Nanobody mutations against cobalt-precorrin-6A reductase

Target, cobalt-precorrin-6A reductase: MHVLILGGTTEARVLAGLLHPRTRVTSSLAGRVATPRLPAGEVRIGGFGGAEGLAEWVREHAVDAVIDATHPFAERISFNAARAAATAHVPLLALRRPGWVPGDGDDWRDVGSLEEAAAALDGLGERVFLTTGRMGLAAFAGRPERFLVRSVDAPEAPMPAHTEVLLDRGPFTLDGERDLLARHRIDVLVTKDSGGAATAPKLTAAREAGIPVVVVRRPPVPEGVPTATTPDRAAEWAAERAAERARQP

Starting nanobody, numbered sequentially along the chain: QVQLQESGGGLVQAGGSLRLSCAASGTTSGIDAMGWYRQAPGKERELVASIDRGGSTNYADSVKGRFTISRDNAKNTVYLQMNSLKPEDTAVYYCAVARTVSEDGDDYLVYWGQGTQVTVSS

Here is the predicted structure of the unmutated complex.
Amino acid sequence: MHVLILGGTTEARVLAGLLHPRTRVTSSLAGRVATPRLPAGEVRIGGFGGAEGLAEWVREHAVDAVIDATHPFAERISFNAARAAATAHVPLLALRRPGWVPGDGDDWRDVGSLEEAAAALDGLGERVFLTTGRMGLAAFAGRPERFLVRSVDAPEAPMPAHTEVLLDRGPFTLDGERDLLARHRIDVLVTKDSGGAATAPKLTAAREAGIPVVVVRRPPVPEGVPTATTPDRAAEWAAERAAERARQP
Amino acid sequence: QVQLQESGGGLVQAGGSLRLSCAASGTTSGIDAMGWYRQAPGKERELVASIDRGGSTNYADSVKGRFTISRDNAKNTVYLQMNSLKPEDTAVYYCAVARTVSEDGDDYLVYWGQGTQVTVSS
């Protein structure tokens, strides 16, 4: 049995380790992919050429199942995977870690897009901390507020007229986030719902300071695609597919 | 902006040893995992060994007990000690470095070396 993992997340790497070597695993590492450790098994690099190219690759390499373990915001890749799996007649599972859940003291405003996040700033605050990555600043470019943008690499134009860029990388500490919010007098935090088991230090710091947080919702998983929230469940799903194929002489 | 300099490949007799090294330079903050992949002709590139920042290692089954990965965090350098080499180990060996670029751990960039040929003759 050969499983293709559309990877680049921590859960994708863990899944590769659970399946390999008993199951042949190929991890696709394309674009901006977040994995703190290199995955076990085979690796391919580069895009597929859309859903059609992905379907062709699946057929050419005799892939038996696809697991979409890409970042929750990788909407185009997830859409292409759904189309490709349907075209190639292979099962597809989405592996998605749970989203963040607000707790006591959180003041969260859920929005469906970066454009909605920009609009949500009306009357909310004047000093905005953007933690949405180097891409997508264009959605805020027309805004008059003062923006602090944190990213590892310099963001590209267009940007808001009043933008300060902080080139920095994690891991971040709670004390560091408290200091940053106070020093820059941040009164609104903007983030994507990247999720995970633990609350991010920036969210805890915002709660403590009474700062509203604009949270951009994840795009939905493509219609009809089953979802698992843990690598262990995804590995069980793969084993169930292998058992089904073994009953087919 | 991470540059990788590999060294240590070459021709060796079966049973022999080689030591590969790979030094990372440039934007080295945020380097979490370092490792080696190999690609034999007609095959996909596959993991040989990896090591994270805390020293946790992972090895392909085909090299366990024969290969040892190590790293020097101060020099951003990863090493692969390859002992008891077999003709099946013949491949181009690629250094790989994963650099975490987001606070939530979801975004990273992978950088690759140019590759160094290892040839094990019988």
């Amino acid at each position: 049995m050969h499983v293709l993992i559309l990877g680049g997340t921590t859960e994708a790497r863990v899944l590769a380790g659970l399946l390999h070597p008993r199951t042949r695993v190929t991890s696709s590492l394309a674009g901006r992919v977040a994995t703190p450790r290199l995955p076990a098994g085979e690796v391919r690099i580069g895009g597929f050429g859309g859903a059609e190219g992905l379907a062709e690759w699946v057929r050419e390499h005799a892939v038996d199942a696809v697991i979409d373990a890409t970042h929750p915001f990788a909407e185009r890749i997830s859409f292409n995977a759904a189309r490709a799996a349907a075209t190639a007649h292979v099962p597809l599972l989405a592996l998605r870690r749970p989203g963040w859940v607000p707790g006591d003291g959180d003041d969260w405003r859920d929005v469906g897009s970066l454009e909605e996040a920009a609009a949500a700033l009306d009357g909310l605050g004047e000093r905005v901390f953007l933690t949405t990555g180097r891409m997508g600043l264009a959605a805020f470019a027309g805004r008059p507020e003062r923006f602090l943008v944190r990213s590892v690499d310099a963001p590209e134009a267009p940007m808001p007229a009043h933008t300060e860029v902080l080139l920095d990388r994690g891991p971040f500490t709670l004390d560091g986030e408290r200091d940053l919010l106070a020093r820059h007098r941040i009164d609104v935090l903007v983030t994507k719902d990247s999720g995970g088991a633990a609350t991010a230090p920036k969210l805890t710091a915002a709660r403590e300071a009474g700062i509203p947080v604009v949270v951009v919702r994840r795009p939905p998983v493509p219609e009809g695609v089953p979802t698992a929230t843990t690598p262990d469940r995804a590995a069980e799903w793969a084993a169930e597919r292998a058992a089904e194929r073994a009953r087919q002489p | 902006q991470v540059q990788l300099q590999e060294s240590g490949g070459g021709l060796v007799q079966a049973g022999g040893s080689l030591r590969l090294s790979c030094a990372a330079s440039g934007t080295t903050s945020g380097i979490d995992a370092m490792g080696w992949y190999r690609q034999a002709p007609g095959k996909e590139r596959e993991l040989v060994a990896s090591i994270d920042r805390g020293g946790s290692t992972n090895y392909a089954d085909s090299v366990k007990g024969r290969f040892t990965i190590s790293r020097d965090n101060a020099k951003n350098t990863v090493y692969l000690q390859m002992n008891s080499l077999k003709p099946e180990d013949t491949a181009v060996y690629y250094c790989a470095v994963a650099r975490t670029v987001s606070e939530d751990g979801d975004d990273y960039l992978v950088y690759w070396g140019q590759g160094t040929q290892v040839t094990v003759s019988s």

All structures and binding outcomes here are computed predictions, and none comes from an assay.

Step 1. The starting binder has no reliable pose, so its residues have no assignable contacts. Do G30Q and G35M in CDR1, with D104N in CDR3, make it a better binder? Result: No, it is predicted to be a worse one. The pose stays uncertain, so contacts cannot explain the decline, and the starting design remains the current lead.

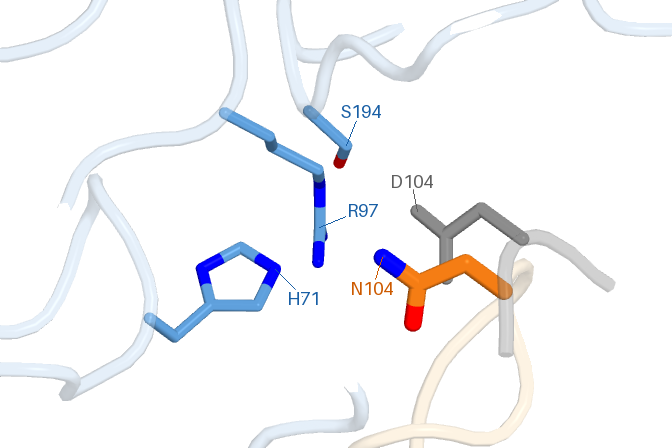
Binder mutation D104N near target H71, R97 and S194, with the old side chain gray, the new one orange and target residues blue. These views use one predicted model apiece and draw its polar contacts as dashes; a bond that most other predictions lack is treated as absent in the text.

Step 2. Say we engineer V101A and S102Y into CDR3, trimming one side chain and enlarging its neighbor. Is that a gain, a loss or no real change in binding? Result: A predicted loss. No dependable pose emerges, and the effects of the two mutations cannot be separated. Both are dropped.

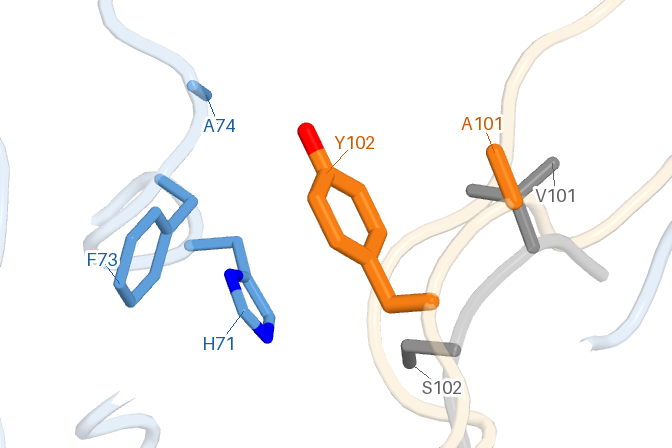
V101A and S102Y near target H71, F73 and A74, with the old binder laid onto the new pose.

Step 3. D104N alone swaps a CDR3 carboxylate for a neutral amide. Would this variant bind better or worse than the current lead? Result: Neither; predicted binding is about the same. The pose is still unresolved, and D104 stays. This suggests that the decline in step 1 involves one or both glycine replacements.

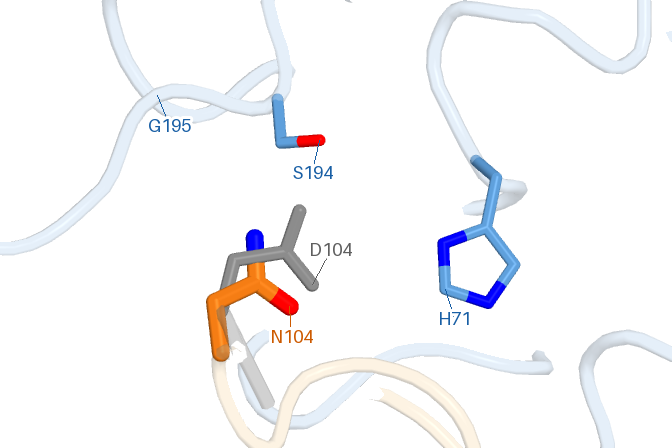
D104N beside target H71, S194 and G195.

Step 4. A96F, D104L and Y108F all make CDR3 more hydrophobic. What do they do to the strength of the complex? Result: They are predicted to weaken it. With no trustworthy pose there is no structural explanation, and none of the three is kept.

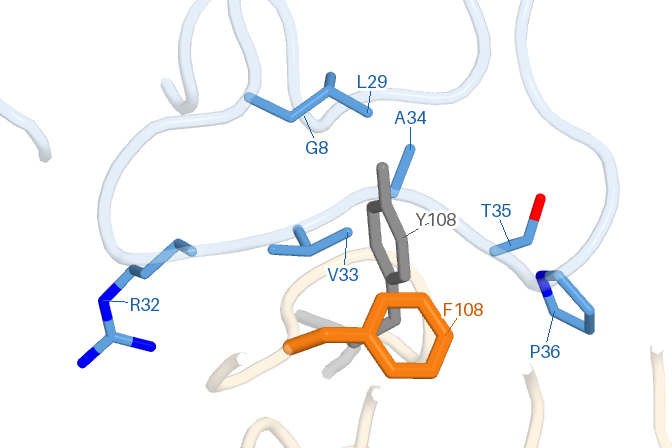
Y108F beside target R32, V33, A34, T35 and P36.

Step 5. Y108L replaces an aromatic CDR3 side chain with a smaller aliphatic one. Does it improve binding, or is it a liability? Result: Neither; it is computed to be neutral. The binder still cannot be placed reliably, and Y108 stays.

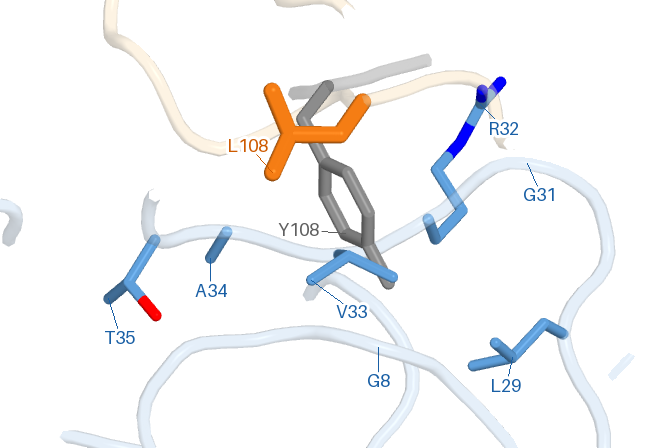
Y108L beside target G31, R32, V33, A34 and T35.

Step 6. In CDR2, S50R adds a positive charge and D52M removes a negative one. What is the best estimate: does the pair strengthen, weaken or preserve binding? Result: It weakens binding, by this estimate. The pose is too uncertain to show why, and the current lead is unchanged.

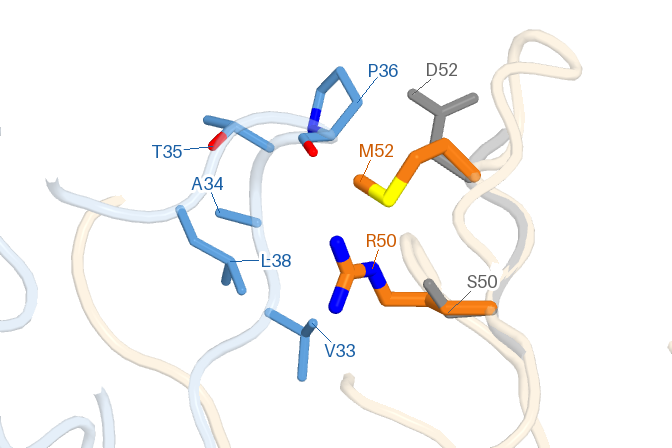
S50R and D52M near target T35, P36 and L38, with the old binder laid onto the new pose.

Step 7. Does Y108I, which puts a beta-branched side chain into CDR3, make a better binder? Result: No, predicted binding is no different. I108 does have modelled contacts, lying against target V33, A34 and T35 with a backbone-to-backbone hydrogen bond to V33. They bring no evident advantage, so the starting design remains the current lead.

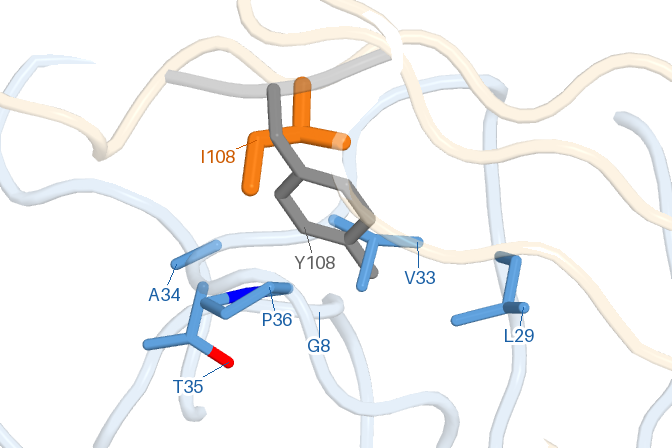
Y108I beside target V33, A34, T35 and P36.

Step 8. Binder S29 and D32 in CDR1 have no assignable contacts. Say we introduce S29F and D32E: gain, loss or no real change? Result: A predicted gain, and this becomes the current lead. F29 rests against target V152, D168 and R169, while E32 meets target P36 and forms a salt bridge with R169. An aromatic surface and a longer acidic side chain plausibly anchor the loop around that arginine, though neither mutation can be credited alone.

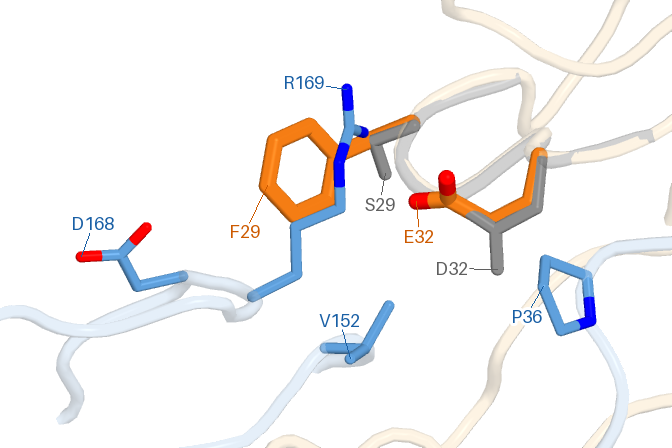
S29F and D32E near target P36, V152, D168 and R169, with the old binder laid onto the new pose.

Step 9. In CDR1, F29 contacts target V152, D168 and R169, and I31 grazes R169. In CDR3, S102 just reaches target V152. Would a variant with F29Y, I31T and S102T bind better or worse than the current lead? Result: Worse; predicted binding drops. The pose becomes unreliable, and the mutations are discarded. Added polarity may disturb packing around target R169, but the cause is not isolated.

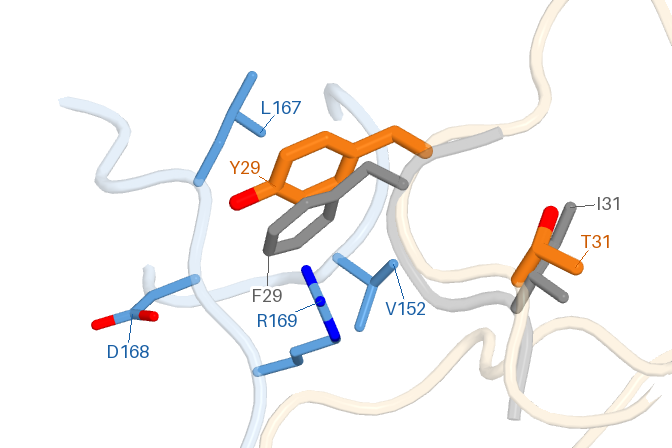
F29Y and I31T beside target V152, D168 and R169.

Step 10. Binder M34 in CDR1 brushes target L38, and S50 in CDR2 sits against it. D106 in CDR3 hydrogen-bonds to target H71 and S194 and forms a salt bridge with R97. What do M34D, S50W and D106H do to the strength of the complex? Result: They weaken it greatly in the prediction and are dropped. No reliable pose survives. Possible causes include a charge at normally buried position 34, crowding near target L38 and loss of the salt bridge.

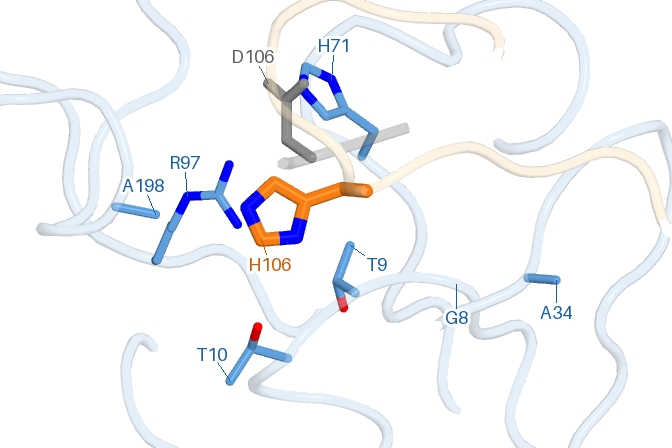
D106H beside target T9, A34, H71 and R97.

Step 11. E103 in CDR3 contacts target T131, R150 and F172, forms salt bridges with R150 and K202, and shares a backbone hydrogen bond with G170. Does E103Y improve binding, or is it a liability? Result: It improves predicted binding and joins the current lead. Y103 lies against target V152, R169, G170 and F172 and hydrogen-bonds to the R169 backbone. Binder D104 takes over the contact with target T131 and the bridge to R150, so the ring may add packing while its neighbor supplies the charge. Binder A98 also replaces A33 against target P36, and binder T100 leaves target R169.

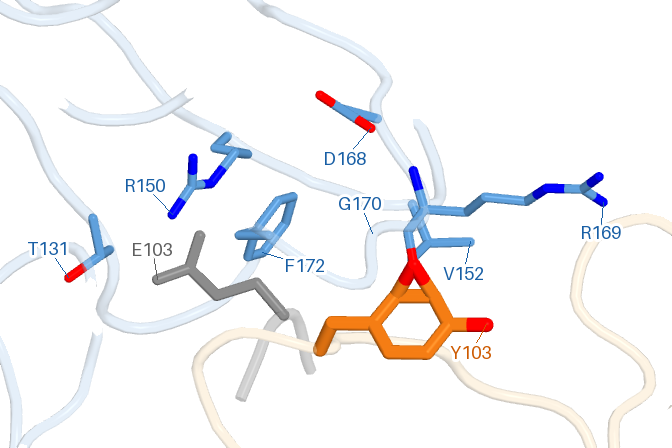
E103Y among target R150, V152, R169, G170 and F172.

Step 12. V101 in CDR3 only skims target R32, S151, V152 and D153. Is V101W expected to strengthen, weaken or preserve binding? Result: It preserves binding, by this estimate, and V101 stays. W101 contacts target G133, R134, S151 and P155, pairs backbones with V152 and hydrogen-bonds to D153. Binder Y103 loses its packing against target G170, which may offset these additions.

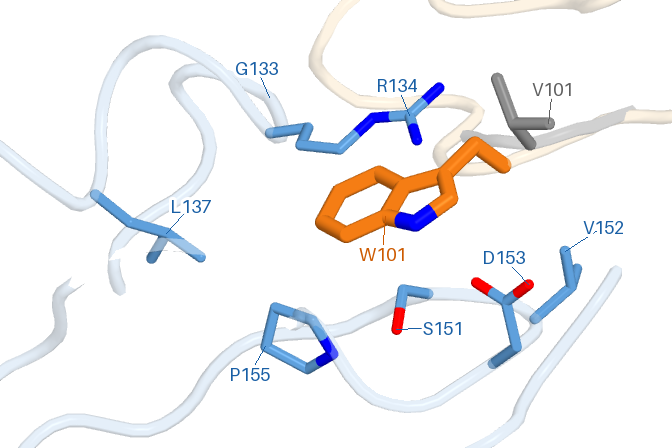
V101W among target R134, S151, V152, D153 and P155.

Step 13. In the current lead, D106 in CDR3 touches target A34 and forms a salt bridge with R97. Does D106W make a better binder? Result: No, a worse one by prediction, so D106 stays. W106 spreads over target T9, A34, H71, P72, R97 and S194 but cannot form the salt bridge. Binder D104 also loses its bridge to target R150, and Y103 its contact with target V152. Charge pairing appears to matter more here than bulk.

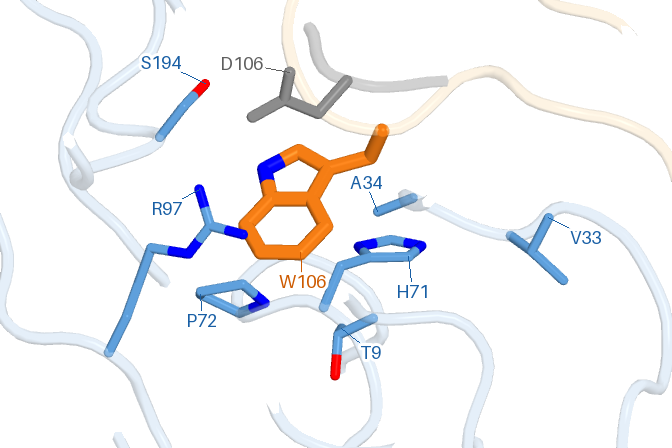
D106W among target A34, H71, P72, R97 and S194.

Step 14. G105 in CDR3 makes only glancing contact with target H71. Say we engineer in G105A: gain, loss or no real change? Result: A predicted gain, and it is carried forward. A105 lightly touches target H71, T131, T132 and G133, and binder V101 now packs against target R134. These modest contacts may not be the whole explanation, since alanine could also restrain the loop.

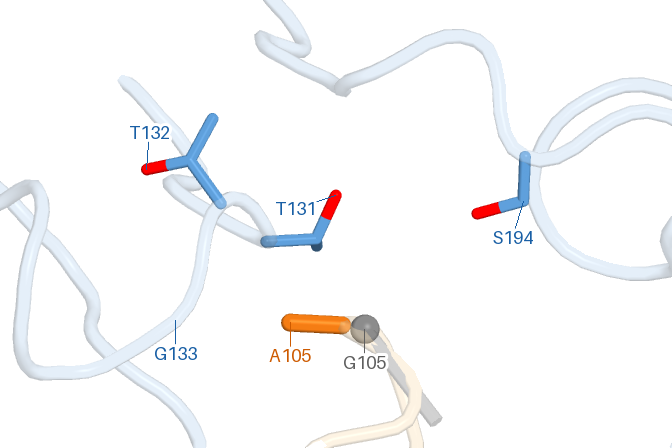
G105A beside target T131, T132, G133 and S194.

Step 15. N58 in CDR2 has no consistent target contact. In CDR3, A96 rests on target L38 and L109 on target R32. Would a variant with N58D, A96V and L109I bind better or worse than the current lead? Result: Better; predicted binding improves, and all three are kept. D58 forms a salt bridge with target R37, while V96 and I109 keep the same partners. Binder V110 gains contact with target L38, and binder A33 shifts from that leucine to target P36. The new charge pair and a closer hydrophobic fit could both contribute.

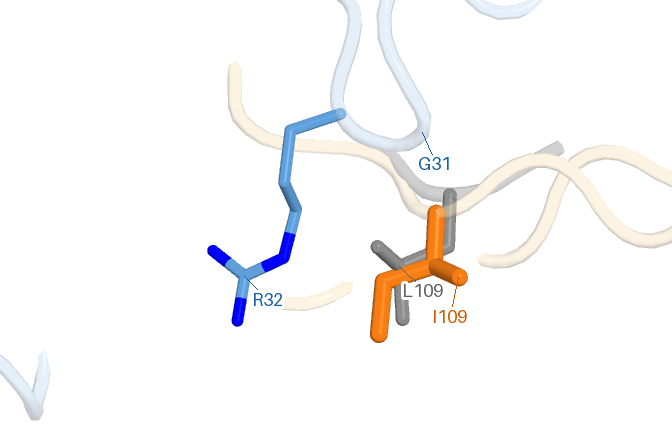
L109I beside target G31 and R32.

The best design carries S29F, D32E, N58D, A96V, E103Y, G105A and L109I. It is predicted to bind far better than the start, with a confidently modelled interface.

Final sequence: QVQLQESGGGLVQAGGSLRLSCAASGTTFGIEAMGWYRQAPGKERELVASIDRGGSTDYADSVKGRFTISRDNAKNTVYLQMNSLKPEDTAVYYCVVARTVSYDADDYIVYWGQGTQVTVSS

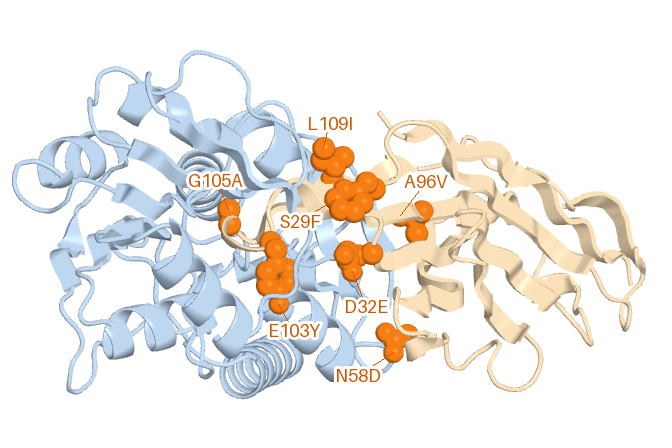
The whole final complex, with the target pale blue, the binder pale orange and side chains that differ from the start as orange spheres.

The predictions favor acidic binder residues facing the target's basic ones. Binder E32 pairs with target R169, D52 and D58 with target R37, D104 with target R150 and K202, D106 with target R97, and D107 with target R32. They also favor aromatic rings at binder positions 29 and 103, covering the target patch formed by V152 and R169 through F172.

Along the target loop from G31 to L38, the modelled fit rests largely on nonpolar packing and backbone pairing. Binder V96 and V110 meet target L38, A33 and A98 meet target P36, and I109 meets target R32. Binder Y108 and V110 pair backbones with target V33 and G31, respectively. Framework residues Y37, R45, L47 and W112 extend the interface along target P39 to I45. At binder position 105, alanine is preferred to glycine.

The predictions argue against trading the acid at binder position 106 for tryptophan, and tryptophan at 101 adds contacts without benefit. More tentatively, because these mutations appear only in groups, they disfavor making positions 29 and 31 more polar, replacing G30 or G35, charging position 34 or placing a large side chain at 50.